# Substitutions in a nanobody against an NAD-dependent epimerase/dehydratase family protein

The target, an NAD-dependent epimerase/dehydratase family protein from Bacilli: MKNILITGTNSYSRNSLSSWLTRYPDDYSIDTISLRDNAWKAKDFSYYDVVFHVAGIAHVSSDPNMEEEYYRVNRDLTIETAEKAKRDGAEQFIFMTVL

The starting nanobody, numbered sequentially: QVQLQESGGGLVQAGGSLRLSCAASGSTLSIILMGWYRQAPGKEREFVAGIFEADYTRYADSVKGRFTISRDNAKNTVYLQMNSLKPEDTAVYYCAVNLGMVNIFREPEESEYDYWGQGTQVTVSS

The two are predicted to dock like this:
């Protein structure tokens, strides 16, 4: 049994991965948490063996400045979440993109 | 589908410098990790450098302090700046990318890279 936390800013992406993993209920225990606000910073990640971080593909307009800012924010959030997962003792941090 | 095109190889004297480029095209928004490998004649292909984001770079011990990997996401291009070149750096250099998933708490294995370039020859004369 592996305890898994799914993180990300997009609920569809988190829920889709959760639904896929629940096909194997004897192998995984799955929680999800949104990264859209700061509540995740107070959550204790030490229960989890694996943090699955799901980044969505940018759906911004063709404006290059908005696209670049979207990627910068997602990168910073990914790094911050990975550092917390490491501090809290997670064994793995899996970065995943969804097209 | 991702296509990779290396450039910047060539012949250089020991102590010299080269900058390798690898331009990615196709479904590049899925690219998570980019890296460089090299293969000298009669040897197995070996890791040189990898980059996840600007803050997460890794280098083989034999190139630390001499080689620098960098990434330009606007151009979908990864670079390898090679300084203080030695004859032992002579090899075909390959660009490689990972799509999908990566465990960033450990260095990826060679088998985890999904697409490879055709390679560019670097020759360092003594």
């Amino acid at each position: 049994m592996k305890n898994i936390l799914i993180t990300g800013t997009n609920s569809y992406s988190r829920n889709s991965l959760s639904s896929w993993l629940t096909r194997y209920p004897d192998d995984y225990s799955i929680d999800t948490i949104s990264l859209r606000d700061n509540a995740w910073k107070a959550k204790d990640f030490s229960y989890y063996d694996v943090v699955f971080h799901v980044a969505g593909i940018a759906h911004v307009s063709s404006d290059p400045n908005m696209e670049e800012e979207y990627y910068r924010v997602n990168r910073d959030l990914t790094i911050e979440t990975a550092e917390k997962a490491k501090r809290d003792g997670a064994e793995q941090f899996i970065f995943m993109t969804v097209l | 589908q991702v296509q990779l095109q290396e450039s910047g190889g060539g012949l250089v004297q020991a102590g010299g410098s080269l900058r390798l480029s690898c331009a990615a095209s196709g479904s590049t928004l899925s690219i998570i990790l980019m890296g460089w490998y090299r293969q000298a004649p009669g040897k197995e292909r070996e890791f040189v450098a990898g980059i996840f984001e600007a803050d997460y770079t890794r280098y083989a011990d034999s190139v630390k302090g001499r080689f620098t990997i960098s990434r330009d996401n606007a151009k979908n291009t990864v670079y390898l700046q090679m300084n203080s070149l030695k004859p032992e750096d002579t090899a075909v250099y390959y660009c490689a990318v990972n799509l999908g998933m990566v465990n960033i708490f450990r260095e990826p294995e060679e088998s985890e890279y999904d697409y490879w370039g055709q390679g560019t020859q670097v020759t360092v004369s003594s």

All structures and binding outcomes here are computed predictions, not measurements.

## A54S + R58N

Placed in the starting design, A54S + R58N is predicted to be unfavorable to binding. Neither CDR2 residue has a steady target contact beforehand, and the variant cannot be placed reliably, so contacts offer no explanation. The start remains the running best.

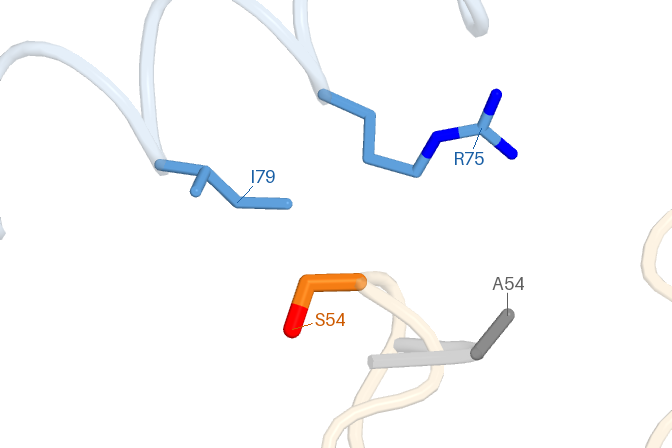
A54S overlaid on the earlier pose near target R75 and I79, with the old side chain gray, the new one orange and target residues blue. These views use one predicted model apiece and draw its polar contacts as dashes; the text follows the consensus of the predictions, so the two can differ.

## S30W + M101V

With S30W + M101V, predicted binding gets worse. Binder S30, in CDR1, lies against target L99, while M101, in CDR3, packs against target F52, I94 and M96. One side chain grows and the other shortens, but with no dependable pose neither can be blamed, and both are dropped.

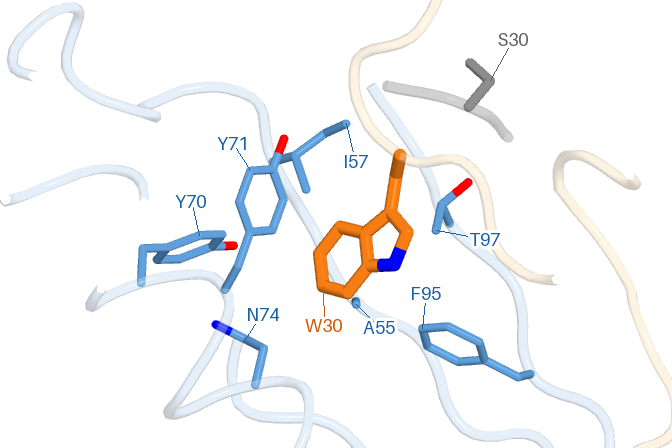
S30W beside target A55, I57, Y71, N74, F95 and T97.

## E53R + F105L

Swapping in E53R + F105L is expected to leave a weaker binder. The pose is uncertain, and the pair is discarded. Binder E53 neighbors target R75, where arginine could bring repulsion. F105, in CDR3, lies between the target's helical A85 and K86 and its strand residues Q92 and F93, a space leucine may fill less well.

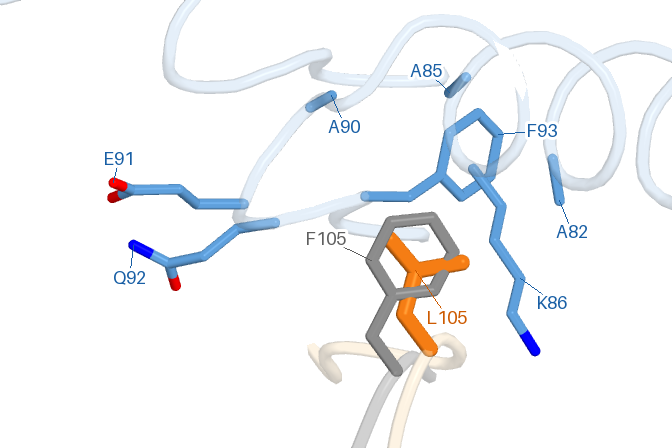
F105L among target A85, K86, Q92 and F93.

## L29I + M101K

If L29I + M101K were made, binding would probably be compromised, the prediction suggests. Binder L29, in CDR1, loses its defined contact with target I57 as the whole pose becomes unreliable. Lysine at 101 may be costly because it brings charge to the greasy patch of target F52, I94 and M96. Neither substitution is kept.

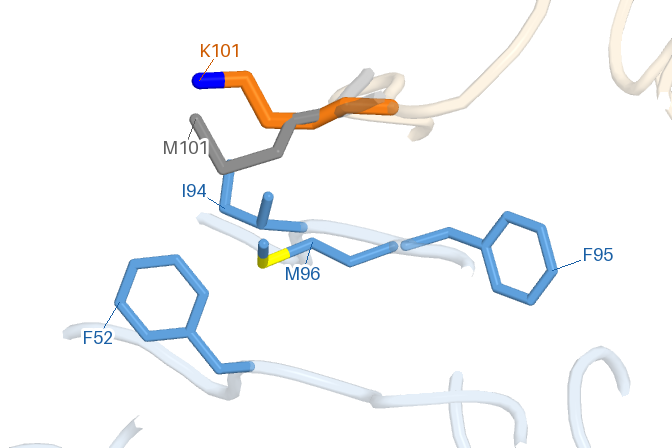
M101K facing target F52, I94, F95 and M96.

## L29G + S30W

The L29G + S30W variant is predicted to bind more strongly than the running best. Glycine gives up the contact with target I57, but tryptophan trades serine's contact with target L99 for a site formed by A55, Y71, N74, R75, F95 and T97. Its broad ring suits this mixture of aromatic and polar groups. Binder E53 also gains a salt bridge to target R75, and binder E53 and Y56 reach I79.

Since S30W fared worse alongside M101V, context seems to matter, and glycine may give the loop freedom to seat the ring. Both substitutions carry forward.

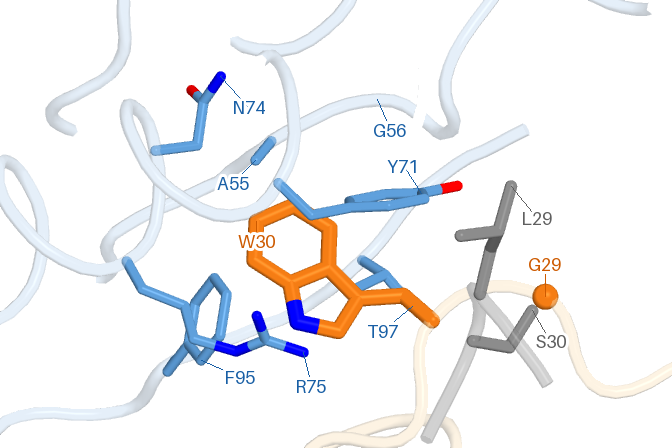
L29G + S30W near target A55, Y71, N74, R75, F95 and T97, with the old binder overlaid on the new pose.

## W30L + F105A

W30L + F105A greatly weakens predicted affinity and is discarded. It removes both the ring against target Y71 and F95 and the ring against A82, K86 and F93. No trustworthy pose remains, plausibly because the smaller side chains leave both sites underfilled.

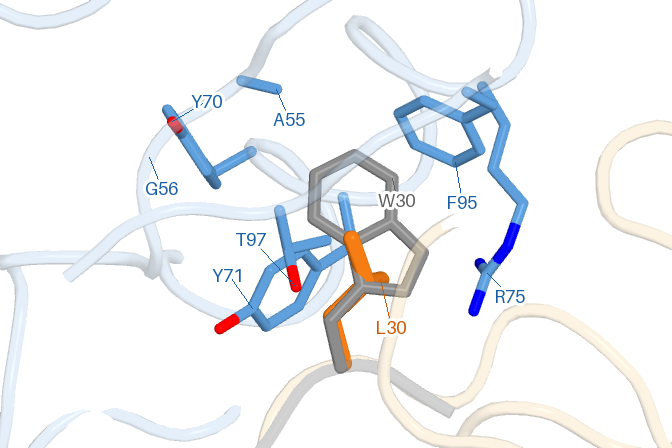
W30L overlaid on the earlier pose near target Y71, R75, F95 and T97.

## L99V + F105A

In the running best, L99V + F105A appears highly unfavorable to modelled binding, and is set aside. The pose is again unresolved. Binder L99 bonds to target T97 through its backbone, which valine could also do, so the missing F105 ring is the likelier cause.

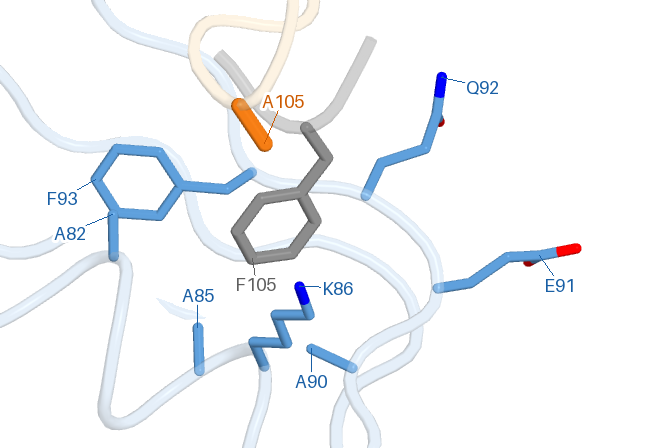
F105A among target A82, A85, K86, Q92 and F93.

## N103D + I104M

When it comes to N103D + I104M, computed binding gets better, and the pair joins the running best. Both sit where CDR3 pairs with a target strand. D103 keeps the hydrogen bond to target Q92 and adds one to the backbone of F93. M104 retains its backbone pairing and packing with F93 while exchanging A82 for F95.

A good hydrogen-bond acceptor and a flexible nonpolar chain may together suit this strand, although binder F52 loses contact with target T78 and F95.

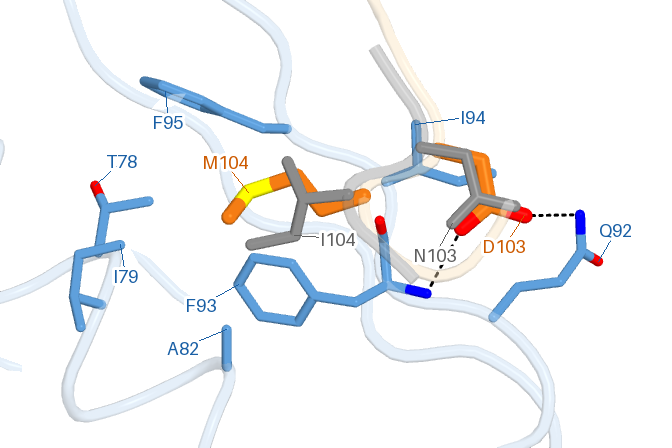
N103D + I104M beside target A82, Q92, F93, I94 and F95.

## E53I + G100I

Swapping in E53I + G100I should leave an about equally good binder, by prediction, so it is not adopted. Binder residue 53 gives up its salt bridge to target R75 and packs against Y71 and F95 instead. I100 preserves the backbone pairing with target T97. Nonpolar packing may offset the lost charge pair.

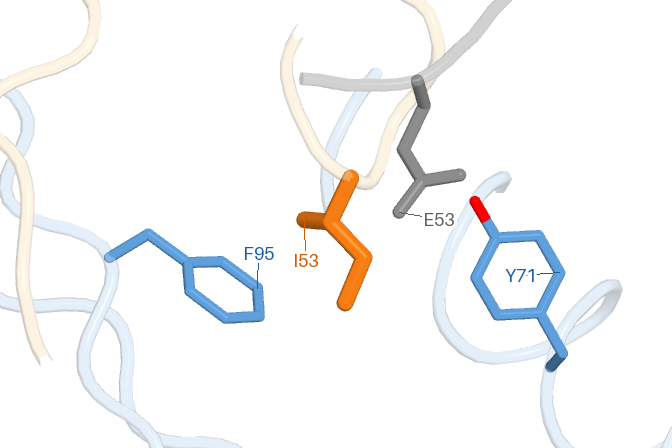
E53I near target Y71 and F95, with the old binder overlaid on the new pose.

## G29Q + F105Y

If G29Q + F105Y were made, binding would be expected to suffer. Y105 adds hydrogen bonds to the backbone of target A82 and K86, but Q29 finds no lasting partner, and binder W30 loses target A55, Y71 and N74. The disturbed tryptophan may cost more than the new bonds supply. The pair is left out.

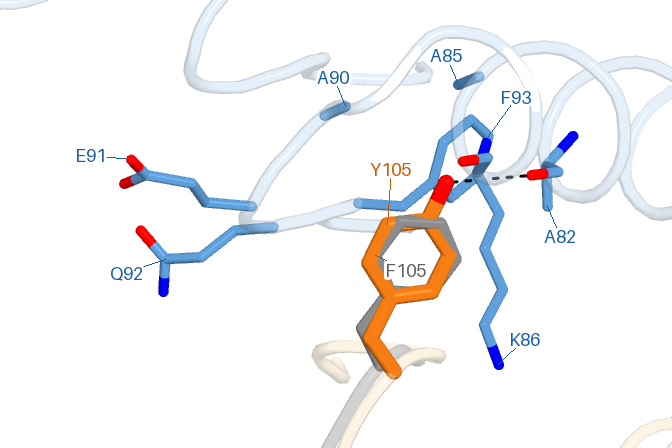
F105Y among target A82, K86, A90, Q92 and F93.

## A54S + L99T

The A54S + L99T variant is predicted to bind more strongly and becomes the running best. Binder S54 has no steady target contact, and T99 keeps leucine's backbone hydrogen bond to target T97. The gain may be indirect, since binder F52 now packs against the helix at target R75, T78 and I79.

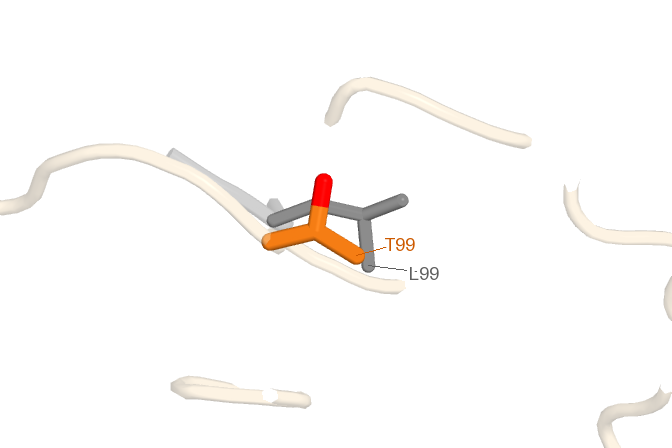
L99T, with no target residue close enough to be drawn.

## I32L + D103N

I32L + D103N sharply lowers predicted affinity and is dropped. In CDR1, L32 touches target F95 and T97 just as isoleucine does. N103 still bonds to target Q92 but loses the hydrogen bond to the F93 backbone. Binder W30 and F52 also separate from target R75, so small chemical changes may unsettle distant packing.

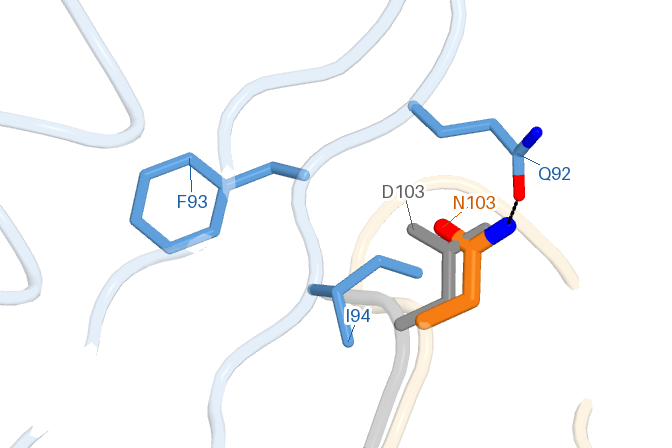
D103N beside target Q92, F93 and I94.

## W30S + D103N

Placed in the running best, W30S + D103N is modelled as strongly unfavorable to binding. Serine only grazes target T97 and L99, giving up tryptophan's extensive packing and its hydrogen bond to the G56 backbone. N103 this time keeps the bond to target F93 but loses the one to Q92. The vacated tryptophan site probably matters, though D103N may contribute, and neither is retained.

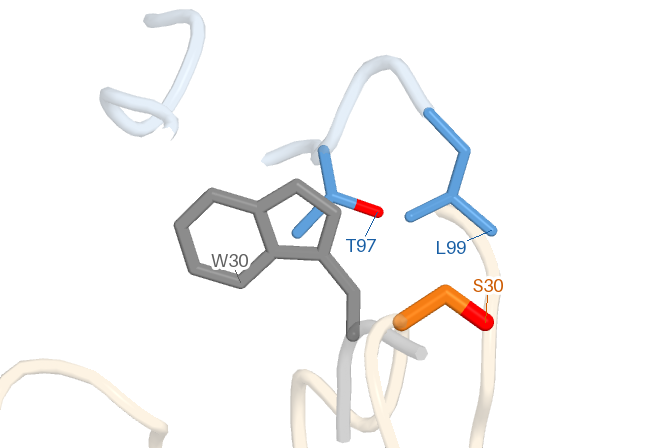
W30S near target T97 and L99, with the old binder overlaid on the new pose.

## G29F + F105Y

With G29F + F105Y, predicted binding gets much worse, and the running best stands. F29 reaches target H59, and Y105 again bonds to the backbone of A82 and K86, while binder W30 loses target R75. As with glutamine, a side chain at 29 may disturb its neighbor, but tyrosine accompanies both and could share the blame.

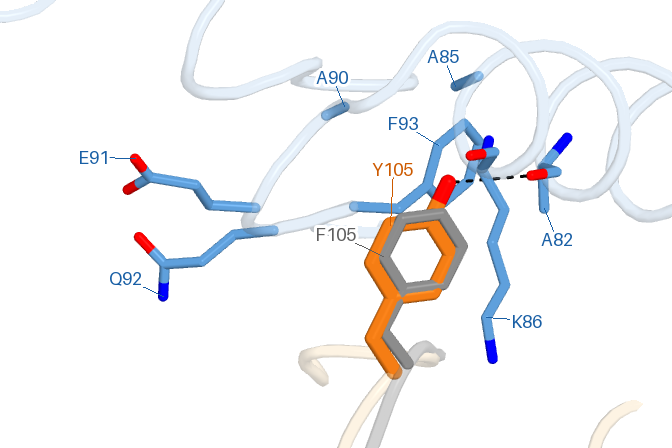
F105Y among target A82, A85, K86, Q92 and F93.

## E53I + M101V

Swapping in E53I + M101V gives a predicted stronger binder, and both carry forward. Binder E53 pairs with target R75 but also lies near the like-charged D76. Isoleucine removes both charge interactions and packs against R75. V101 keeps target M96 while losing I94.

Relief of repulsion may help, yet E53I brought no gain with G100I, and M101V fared worse with S30W. The benefit seems to depend on the combination and its background.

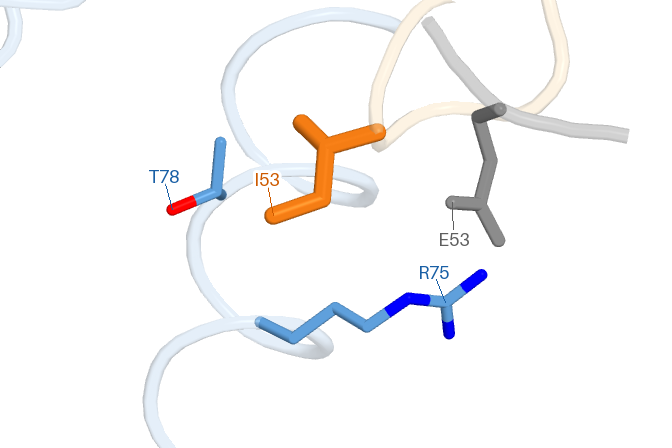
E53I near target R75 and T78, with the old binder overlaid on the new pose.

## W30T + F105Y

If W30T + F105Y were made, predicted binding would be severely compromised. No convincing pose emerges, and the pair is discarded. Threonine is presumably too small to span target A55, Y71 and F95 as tryptophan does, and Y105, at the site by K86 and F93, does not compensate.

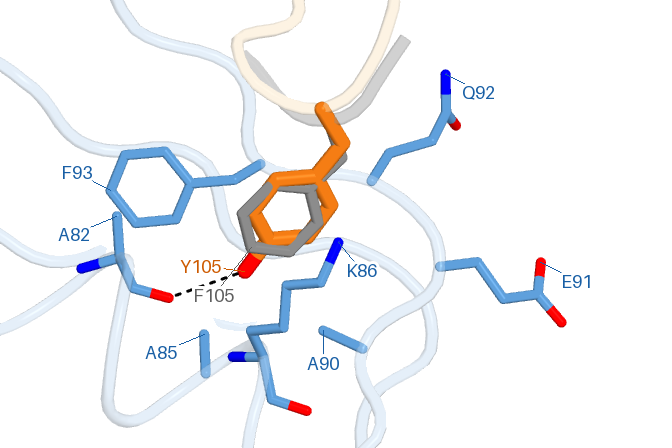
F105Y among target A85, K86, A90, Q92 and F93.

## G100I + R106K

The G100I + R106K variant is predicted to bind about as strongly as the running best, and is not adopted. I100 keeps glycine's backbone hydrogen bonds to target T97, while K106, also in CDR3, rests on target Q92, which arginine only brushes. Position 100 seems to contribute mainly through its backbone.

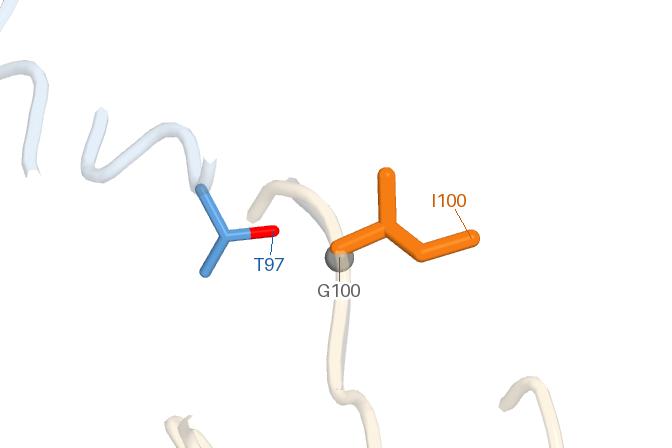
G100I beside target T97.

## The overall best design

The best design combines L29G + S30W + E53I + A54S + L99T + M101V + N103D + I104M. It is predicted to bind far better than the start, with a confidently modelled interface.

Its sequence: QVQLQESGGGLVQAGGSLRLSCAASGSTGWIILMGWYRQAPGKEREFVAGIFISDYTRYADSVKGRFTISRDNAKNTVYLQMNSLKPEDTAVYYCAVNTGVVDMFREPEESEYDYWGQGTQVTVSS

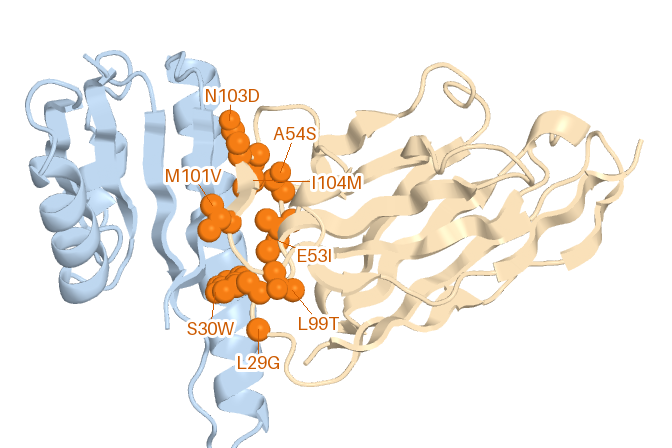
The final complex, with the target pale blue, the binder pale orange and side chains that differ from the start as orange spheres.

## What this target wants

The predictions favor a CDR3 that pairs with the target strand, with binder G100, V102 and M104 making backbone hydrogen bonds to target T97, F95 and F93. Along it, they favor a nonpolar residue at 101 against target M96, aspartate at 103 bonding to Q92 and the F93 backbone, and methionine at 104 against F93 and F95. Position 100 accepts either glycine or isoleucine.

Two aromatic side chains appear to anchor the interface: binder W30, preceded by glycine, among target A55, Y71, N74, R75, F95 and T97, and binder F105 among A85, K86, A90, Q92 and F93. Binder I32 adds packing on target F95, and isoleucine can serve at 53 without a salt bridge to R75.

The predictions disfavor shrinking either anchor, tyrosine at 105, glutamine or phenylalanine at 29, a return to asparagine at 103, and positive charge at 53 or 101. Every substitution was tested with a partner, so these preferences are inferred from combinations.